# Fitting a nanobody to a VapC45 PIN-like domain

The surface this nanobody covers is built from short helices, the loops that join them and a stretch of neighbouring β-strands. It offers nonpolar side chains and exposed backbone groups, with charged residues among them. The target is a VapC45 PIN-like domain-containing protein from Acetobacteraceae. Every structure and outcome here is a computed prediction, and none has been measured in the laboratory.

Target sequence: MRFVFDENHPPILARVVAPLGELDGHNVTSVRDLGIAGMKDVELFGVLVDDTVRTVLLTTDKAMSRRQHEVAAIRDTGAIVVVGCKGWNQQGDVIERARHLVWWWPMMVQCAGNADRGSFLELPWSSKVAMLKRWRA

Starting nanobody: QVQLQESGGGLVQPGGSLRLSCAASGTTISNKLLGWYRQAPGKERELVASIGSRNFLYYAESVEGRFTISRDNVKNTLYLQMNSLKPEDTAMYYCRDIFSDSWGQGTQVTVSS

Predicted structure:
Amino acid sequence: MRFVFDENHPPILARVVAPLGELDGHNVTSVRDLGIAGMKDVELFGVLVDDTVRTVLLTTDKAMSRRQHEVAAIRDTGAIVVVGCKGWNQQGDVIERARHLVWWWPMMVQCAGNADRGSFLELPWSSKVAMLKRWRA
Amino acid sequence: QVQLQESGGGLVQPGGSLRLSCAASGTTISNKLLGWYRQAPGKERELVASIGSRNFLYYAESVEGRFTISRDNVKNTLYLQMNSLKPEDTAMYYCRDIFSDSWGQGTQVTVSS
């Protein structure tokens, strides 16, 4: 699979988990590191959907709330999206967020790999790893 | 081995048109996220247009309405139709297969009277 972190995540978060993804043949990057920064919303999600390589986009609840009127259009692209929970940007510094991503990484990969196209999954801020629930606007 | 070759650049007057081509070999482009980038003298390389595997399109605001990206899966070729060209469009133009990070050598576009 491919995992693409959008502009709402610092590129270092993708770089931290990229070696873990490579162990199982996954590519992990960010829109900034891909050199496609500046695409917005439906355009970004639409151009990244791929029929041959499952592609998962990572964003935040705050970003999705700002684009709430576009959620149906984003879903219609068939994108698989992992949404950092409400308050994600207020959870500690980047090191703490990176540690949280490493801790949740195997479960997130499993859930994203089994998700239907157009699924929005929530990545919670919890120490207890469980299956990701559906993200609701 | 993936190879991309741009062509169709040249000198054109303001308001003119050019069609850039990017011929691919060593891969098929039908299911690729492809892009056109440009680099003007003294500036950073920037994304101008892209086309996703499902033909979703992106255009930079500076070219929207003037440029059209397309691909021909039979000829294995990516195109950029550039209309209403301005001096600001003067740059080296590159095609790219974004996920493989494969670049062409570039083709020069110069818009000058």

Residues are numbered sequentially along each chain, without an antibody numbering scheme. Substitutions are always in the binder, and each mutant is made from, and compared with, the best design so far.

At the start, the binder's CDR1 and CDR2 loops sit against the target helix bearing V47, while CDR3 reaches target L34 and the strand residues R2 and V4. Binder Y37 and R96 hydrogen-bond to the backbone of target G35 and L34, respectively.

## 1. Positions 52, 53 and 98

Together, G52->N, S53->V and I98->N are predicted to impair binding severely. In CDR2, G52 only grazes target V47, and S53 hydrogen-bonds to the backbone of target V49. In CDR3, I98 rests on target L34 and I36. Valine lacks serine's hydroxyl and asparagine is a poor partner for nonpolar groups, but with no reliable pose, neither explanation can be confirmed.

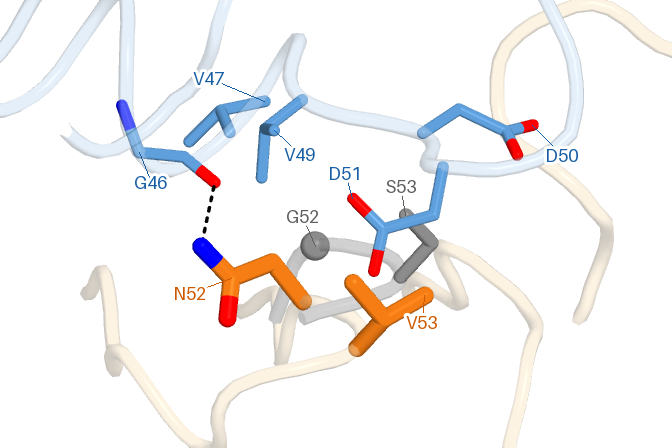
S53->V and G52->N near target V47, V49 and D50, with old side chains gray, new ones orange and target residues blue. Only one of the repeated predictions is pictured each time, with dashes for its possible hydrogen bonds; some don't hold up in repeat predictions, and the text doesn't count them.

## 2. Positions 54, 56, 57 and 98

The mutant with R54->S, F56->L, L57->F and I98->T is expected to hurt badly. It gives up R54, which forms a salt bridge with target D51, and the F56 ring that lies on target G46, V47 and T77. It also makes position 98 more polar and enlarges the marginal position 57. No dependable placement emerges, and the starting design stays.

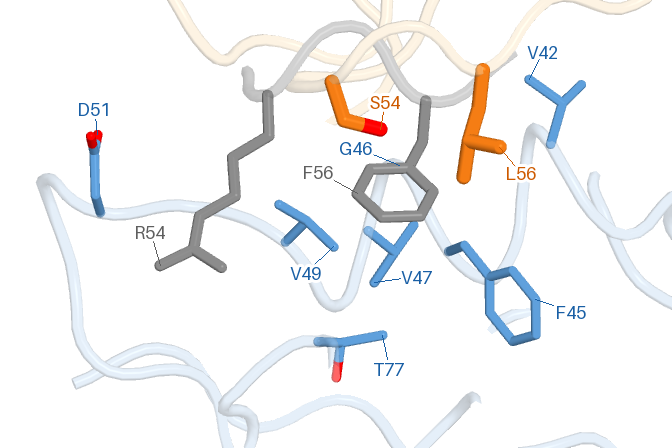
R54->S and F56->L beside target G46, V47, D51 and T77.

## 3. Position 33

L33->Y is predicted to improve binding. This CDR1 leucine reaches only target V47, whereas tyrosine extends to I36 and L48 as well. Covering more of this nonpolar patch probably outweighs the lost contact between binder S53 and target D50. Y33 is carried forward.

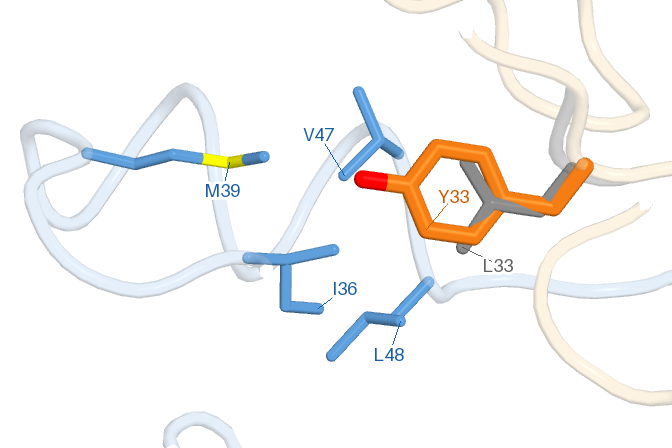
L33->Y with target I36, M39, V47 and L48.

## 4. Positions 56, 96, 98 and 99

Combining F56->H, R96->I, I98->V and F99->Q is predicted to weaken binding greatly. CDR3 loses the arginine that bonds to the target's L34 backbone, and the F99 ring that covers target R2, V4, L34 and L48. Positions 56 and 98 also become less hydrophobic. The model cannot settle on a complex, and the blame cannot be divided.

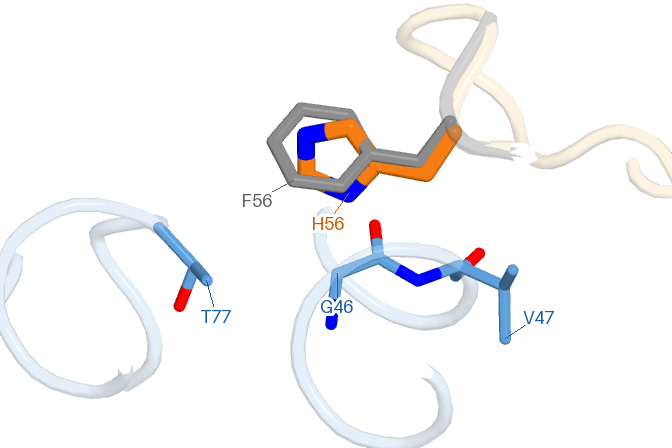
F56->H, laid onto the earlier design's pose, near target G46, V47 and T77.

## 5. Positions 33, 50, 54 and 99

Y33->M, S50->I, R54->N and F99->W are jointly predicted to strengthen binding. Methionine keeps the tyrosine's partners. In CDR2, I50 fits against target I36, M39 and V47, where serine made only glancing contact. W99 leaves target L48 but spreads onto N27 and T29.

N54 gives up the salt bridge to target D51, yet removes a positive charge near target R117, and binder S53 gains a hydrogen bond to target D50. Broader packing may explain the gain, though no single substitution can claim it. This becomes the best design so far.

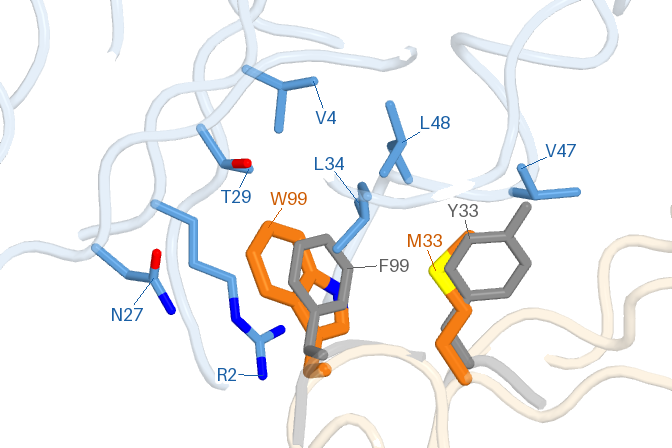
F99->W and Y33->M with target R2, V4, N27, T29, L34, V47 and L48.

## 6. Position 56

F56->Y is predicted to leave binding about the same. Either ring lies against target E43, G46 and V47, and the added hydroxyl finds no new partner. F56 stays in place.

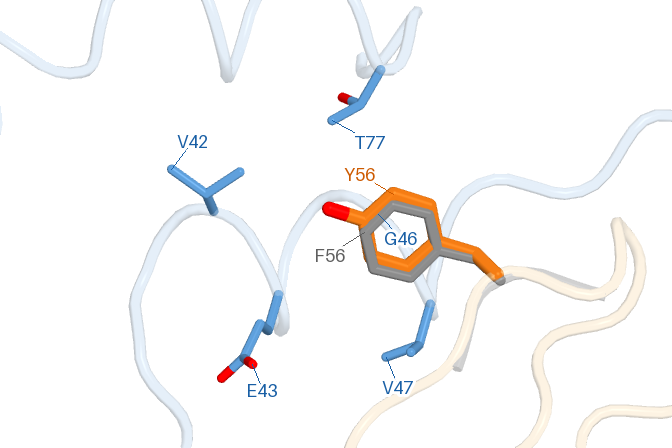
F56->Y beside target E43, G46, V47 and T77.

## 7. Position 33

M33->S is predicted to cause a large loss of binding. Serine hydrogen-bonds to the backbone of target V47 but abandons the packing against I36, V47 and L48. Binder I50 also loses touch with target I36 and M39, and binder Y37 switches its bond from target G35 to L34. The new polar contact appears to be poor compensation for uncovering a hydrophobic patch.

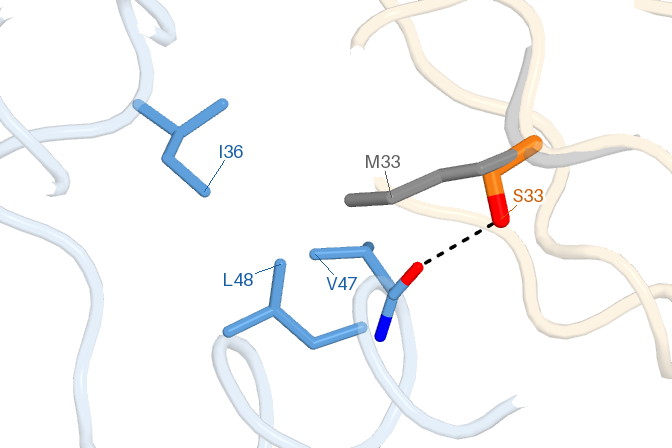
M33->S with target I36, V47 and L48.

## 8. Positions 50, 56 and 57

The combination I50->Y, F56->H and L57->T is expected to hurt greatly. Tyrosine may be too bulky where I50 meets target I36, M39 and V47, and histidine puts a more polar ring against the helix. L57 has little contact to lose. These remain guesses, since the mutant has no trustworthy pose.

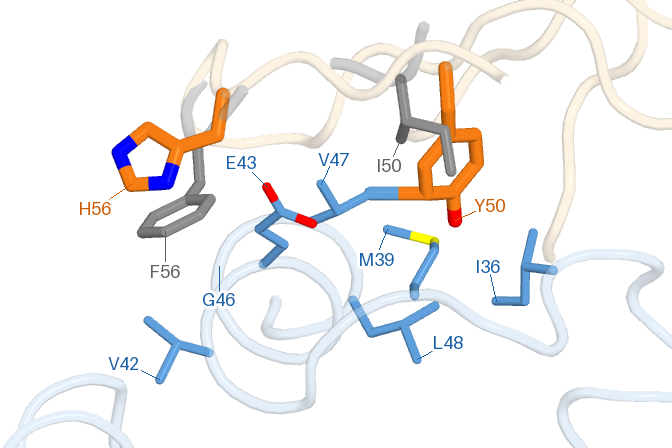
I50->Y and F56->H near target I36, M39, E43, G46 and V47.

## 9. Positions 33, 56 and 99

With M33->L, F56->Y and W99->L, binding is predicted to weaken sharply. L33 reaches only target V47, while L99 keeps R2 and L34 but loses V4, N27 and T29. Y56 preserves its predecessor's contacts and was neutral alone, so suspicion falls on the reduced coverage at 33, 99 or both. A new hydrogen bond from binder N54 to target D51 does not rescue the mutant.

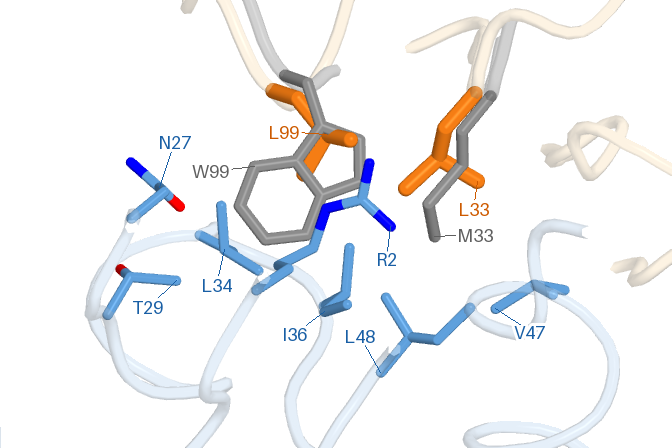
W99->L and M33->L with target R2, N27, T29, L34, I36 and V47.

## 10. Positions 31, 50, 53 and 58

N31->R, I50->L, S53->H and Y58->L are predicted to impair binding markedly. R31 in CDR1 gains a salt bridge to target D50, H53 hydrogen-bonds to target R2 and D50, and L58 in CDR2 adds packing on target L44 and V47. Against this, position 50 loses target M39, position 53 loses its bond to the V49 backbone, and binder I98 leaves target L34. The contacts do not readily explain so large a drop.

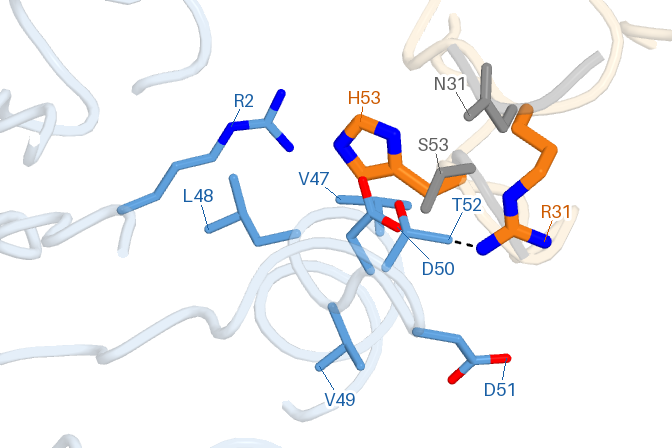
S53->H and N31->R near target R2, V49 and D50.

## 11. Positions 31, 56, 98 and 99

Introducing N31->S, F56->I, I98->D and W99->E is predicted to weaken binding drastically. N31 is peripheral and F56 lies on the helix, while I98 and W99 cover a region that includes target V4, L34 and I36. Carboxylates there would be costly to strip of water, even with target R2 nearby. No convincing complex is found to test that idea.

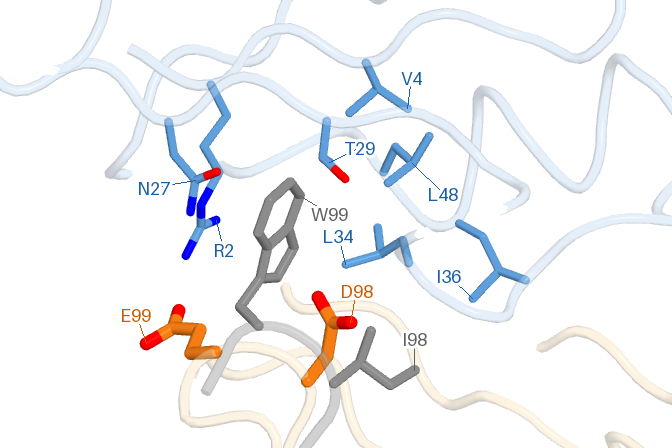
W99->E and I98->D, laid onto the earlier design's pose, near target R2, V4, L34 and I36.

## 12. Positions 33, 50 and 99

The mutant carrying M33->W, I50->S and W99->L is expected to hurt considerably. W33 extends its reach to target L34 and M39, but S50 only brushes the target and L99 retains just R2. Binder S53 also loses its hydrogen bonds to target V49 and D50. Extra bulk at 33 apparently cannot make up for these losses.

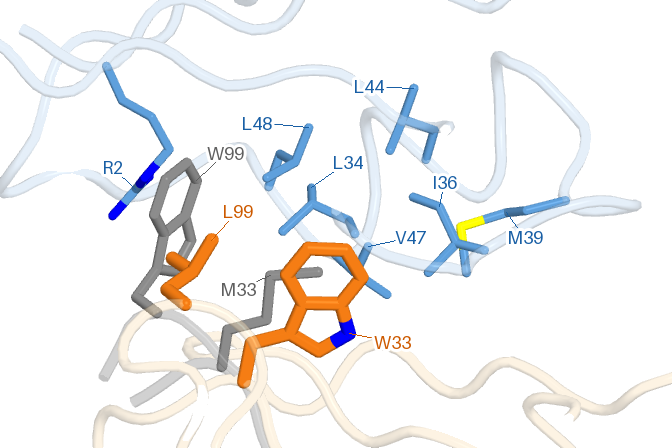
M33->W and W99->L with target R2, L34, I36, M39, V47 and L48.

## 13. Positions 54, 56, 58 and 99

A steep decline in binding is predicted for N54->Q, F56->H, Y58->T and W99->S. Beyond lengthening the lightly engaged N54, the mutant replaces aromatic residues that cover the target's helix, its M39 and its strands with smaller or more polar ones. Lost packing is a plausible cause, although the pose is too uncertain to show it.

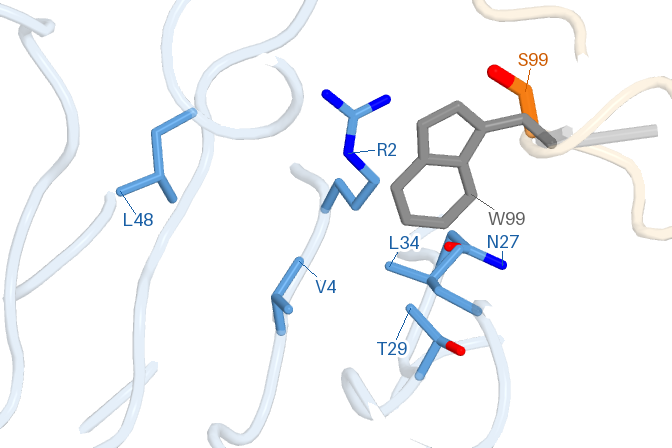
W99->S near target R2, V4, N27, T29 and L34.

## 14. Positions 50, 53 and 99

I50->Y, S53->K and W99->Y are predicted to impair binding heavily. Lysine replaces a small residue bonded to target V49 and D50, and tyrosine offers the strands a smaller ring than tryptophan. As in mutant 8, Y50 comes without a reliable pose. That suggests crowding, but this substitution is never made alone.

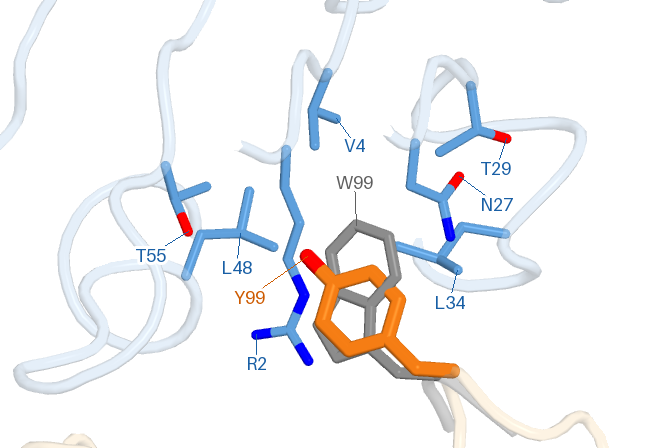
W99->Y, laid onto the earlier design's pose, near target R2, V4, N27, T29 and L34.

## 15. Position 33

M33->F is predicted to weaken binding. Phenylalanine meets the same target residues, I36, V47 and L48, while binder W99 loses contact with target N27. A rigid ring may fit these surroundings less comfortably than flexible methionine. Tyrosine helps in mutant 3, but there it replaces leucine and has different neighbours. M33 is kept.

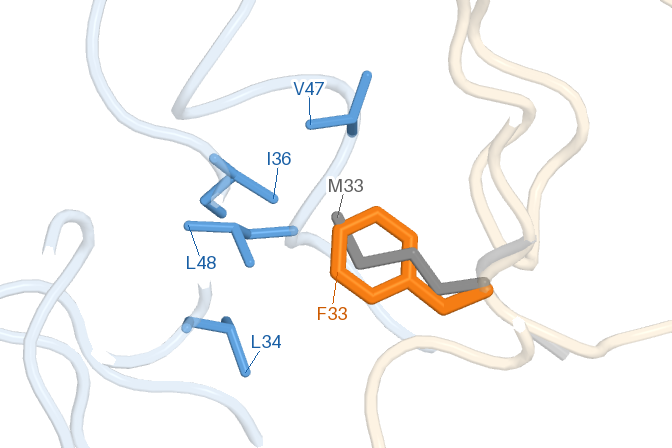
M33->F with target L34, I36, V47 and L48.

## 16. Positions 31, 54 and 99

Taken together, N31->R, N54->F and W99->A are expected to hurt substantially. The first two enlarge residues that only skim the target around D50 and D51, while alanine removes the entire indole from the strand surface. That missing cover is a likely contributor, though the model offers no credible placement.

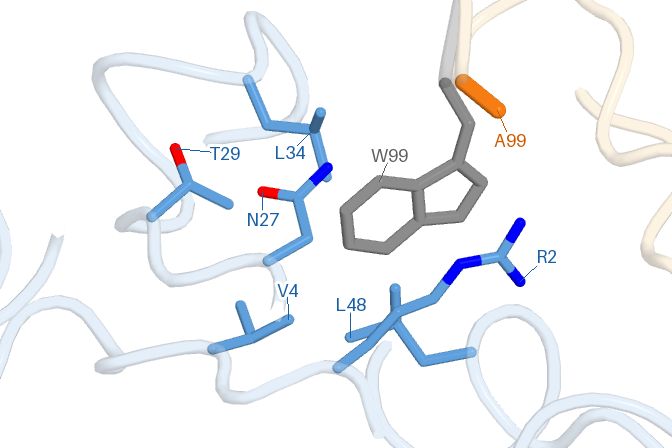
W99->A, laid onto the earlier design's pose, near target R2, V4, N27, T29 and L34.

## 17. Position 56

F56->I is predicted to impair binding. Isoleucine keeps target G46 and V47 but loses E43, and a new bond from binder N54 to the target's G46 backbone does not compensate. Glycine leaves the helix surface open, which probably suits a flat ring better than a branched chain. This fits the tolerance of tyrosine here.

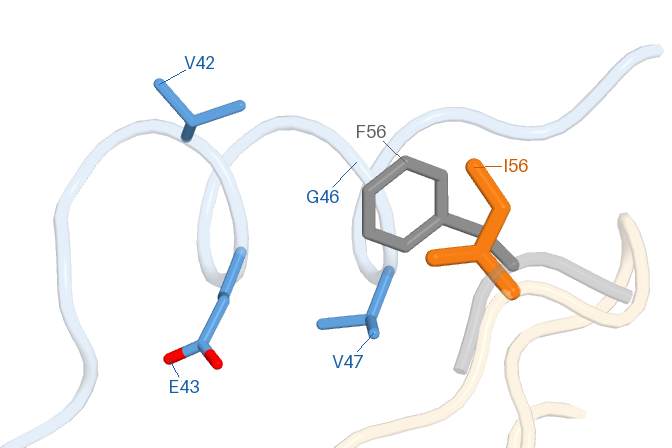
F56->I beside target E43, G46 and V47.

## 18. Positions 33, 56 and 58

Combining M33->L, F56->Y and Y58->P is predicted to improve binding. L33 touches only target V47, but Y56 now reaches T77 and P58 adds V47 to its contacts with M39 and E43. Binder N54 hydrogen-bonds to the backbone of target G46 and V49, while S53 loses its bonds and I50 leaves target M39.

Proline may help seat CDR2 against the helix. Mutant 9 shares L33 and Y56 and fares far worse, which points to gaining P58, keeping W99 or both. All three substitutions are carried forward.

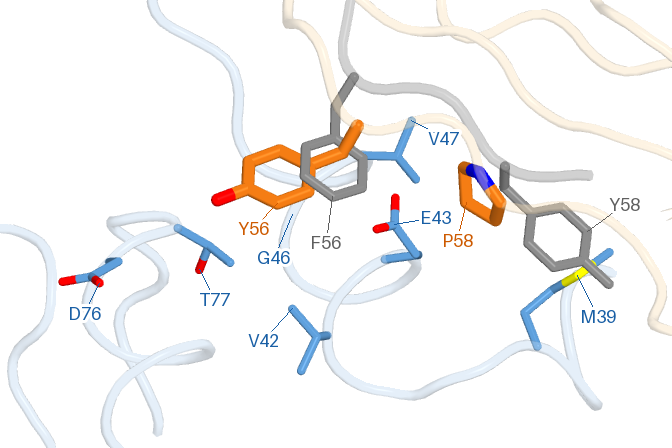
F56->Y and Y58->P with target M39, E43, G46, V47 and T77.

## What this target asks of a binder

Mutant 18 is the best design overall, with a confidently modelled interface and predicted binding far better than at the start. Its net substitutions are S50->I, R54->N, F56->Y, Y58->P and F99->W.

Final sequence: QVQLQESGGGLVQPGGSLRLSCAASGTTISNKLLGWYRQAPGKERELVAIIGSNNYLPYAESVEGRFTISRDNVKNTLYLQMNSLKPEDTAMYYCRDIWSDSWGQGTQVTVSS

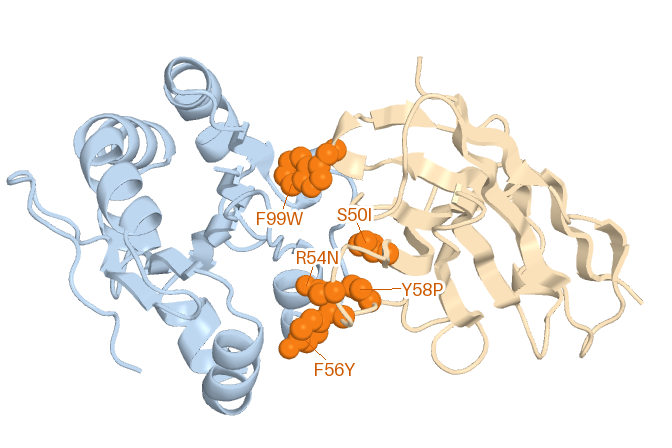
The whole final complex, with the target pale blue, the binder pale orange and the side chains that differ from the start as orange spheres.

The predictions favor nonpolar cover over target L34, I36, M39 and V47, supplied by binder L33, L47, I50, P58 and I98. Position 33 needs a sizeable, largely nonpolar side chain, and the best choice seems to depend on its neighbours. At 56, phenylalanine or tyrosine suits the helix around target G46. At 99, tryptophan spans target R2, V4, T29 and L34, and every mutant replacing it fares far worse, though always with other substitutions present.

The favored hydrogen bonds go mainly to the target's backbone, from binder Y37 to G35, R96 to L34, and N54 to G46 and V49. The backbone of binder L57 also bonds to target E43, and framework E64 forms a salt bridge with target K40.

The predictions argue against serine at 33 and isoleucine at 56. More tentatively, they disfavor tyrosine at 50 and polar or acidic residues at 98 and 99. A new salt bridge or hydrogen bond should not be expected to repay the loss of well-fitted packing on this surface.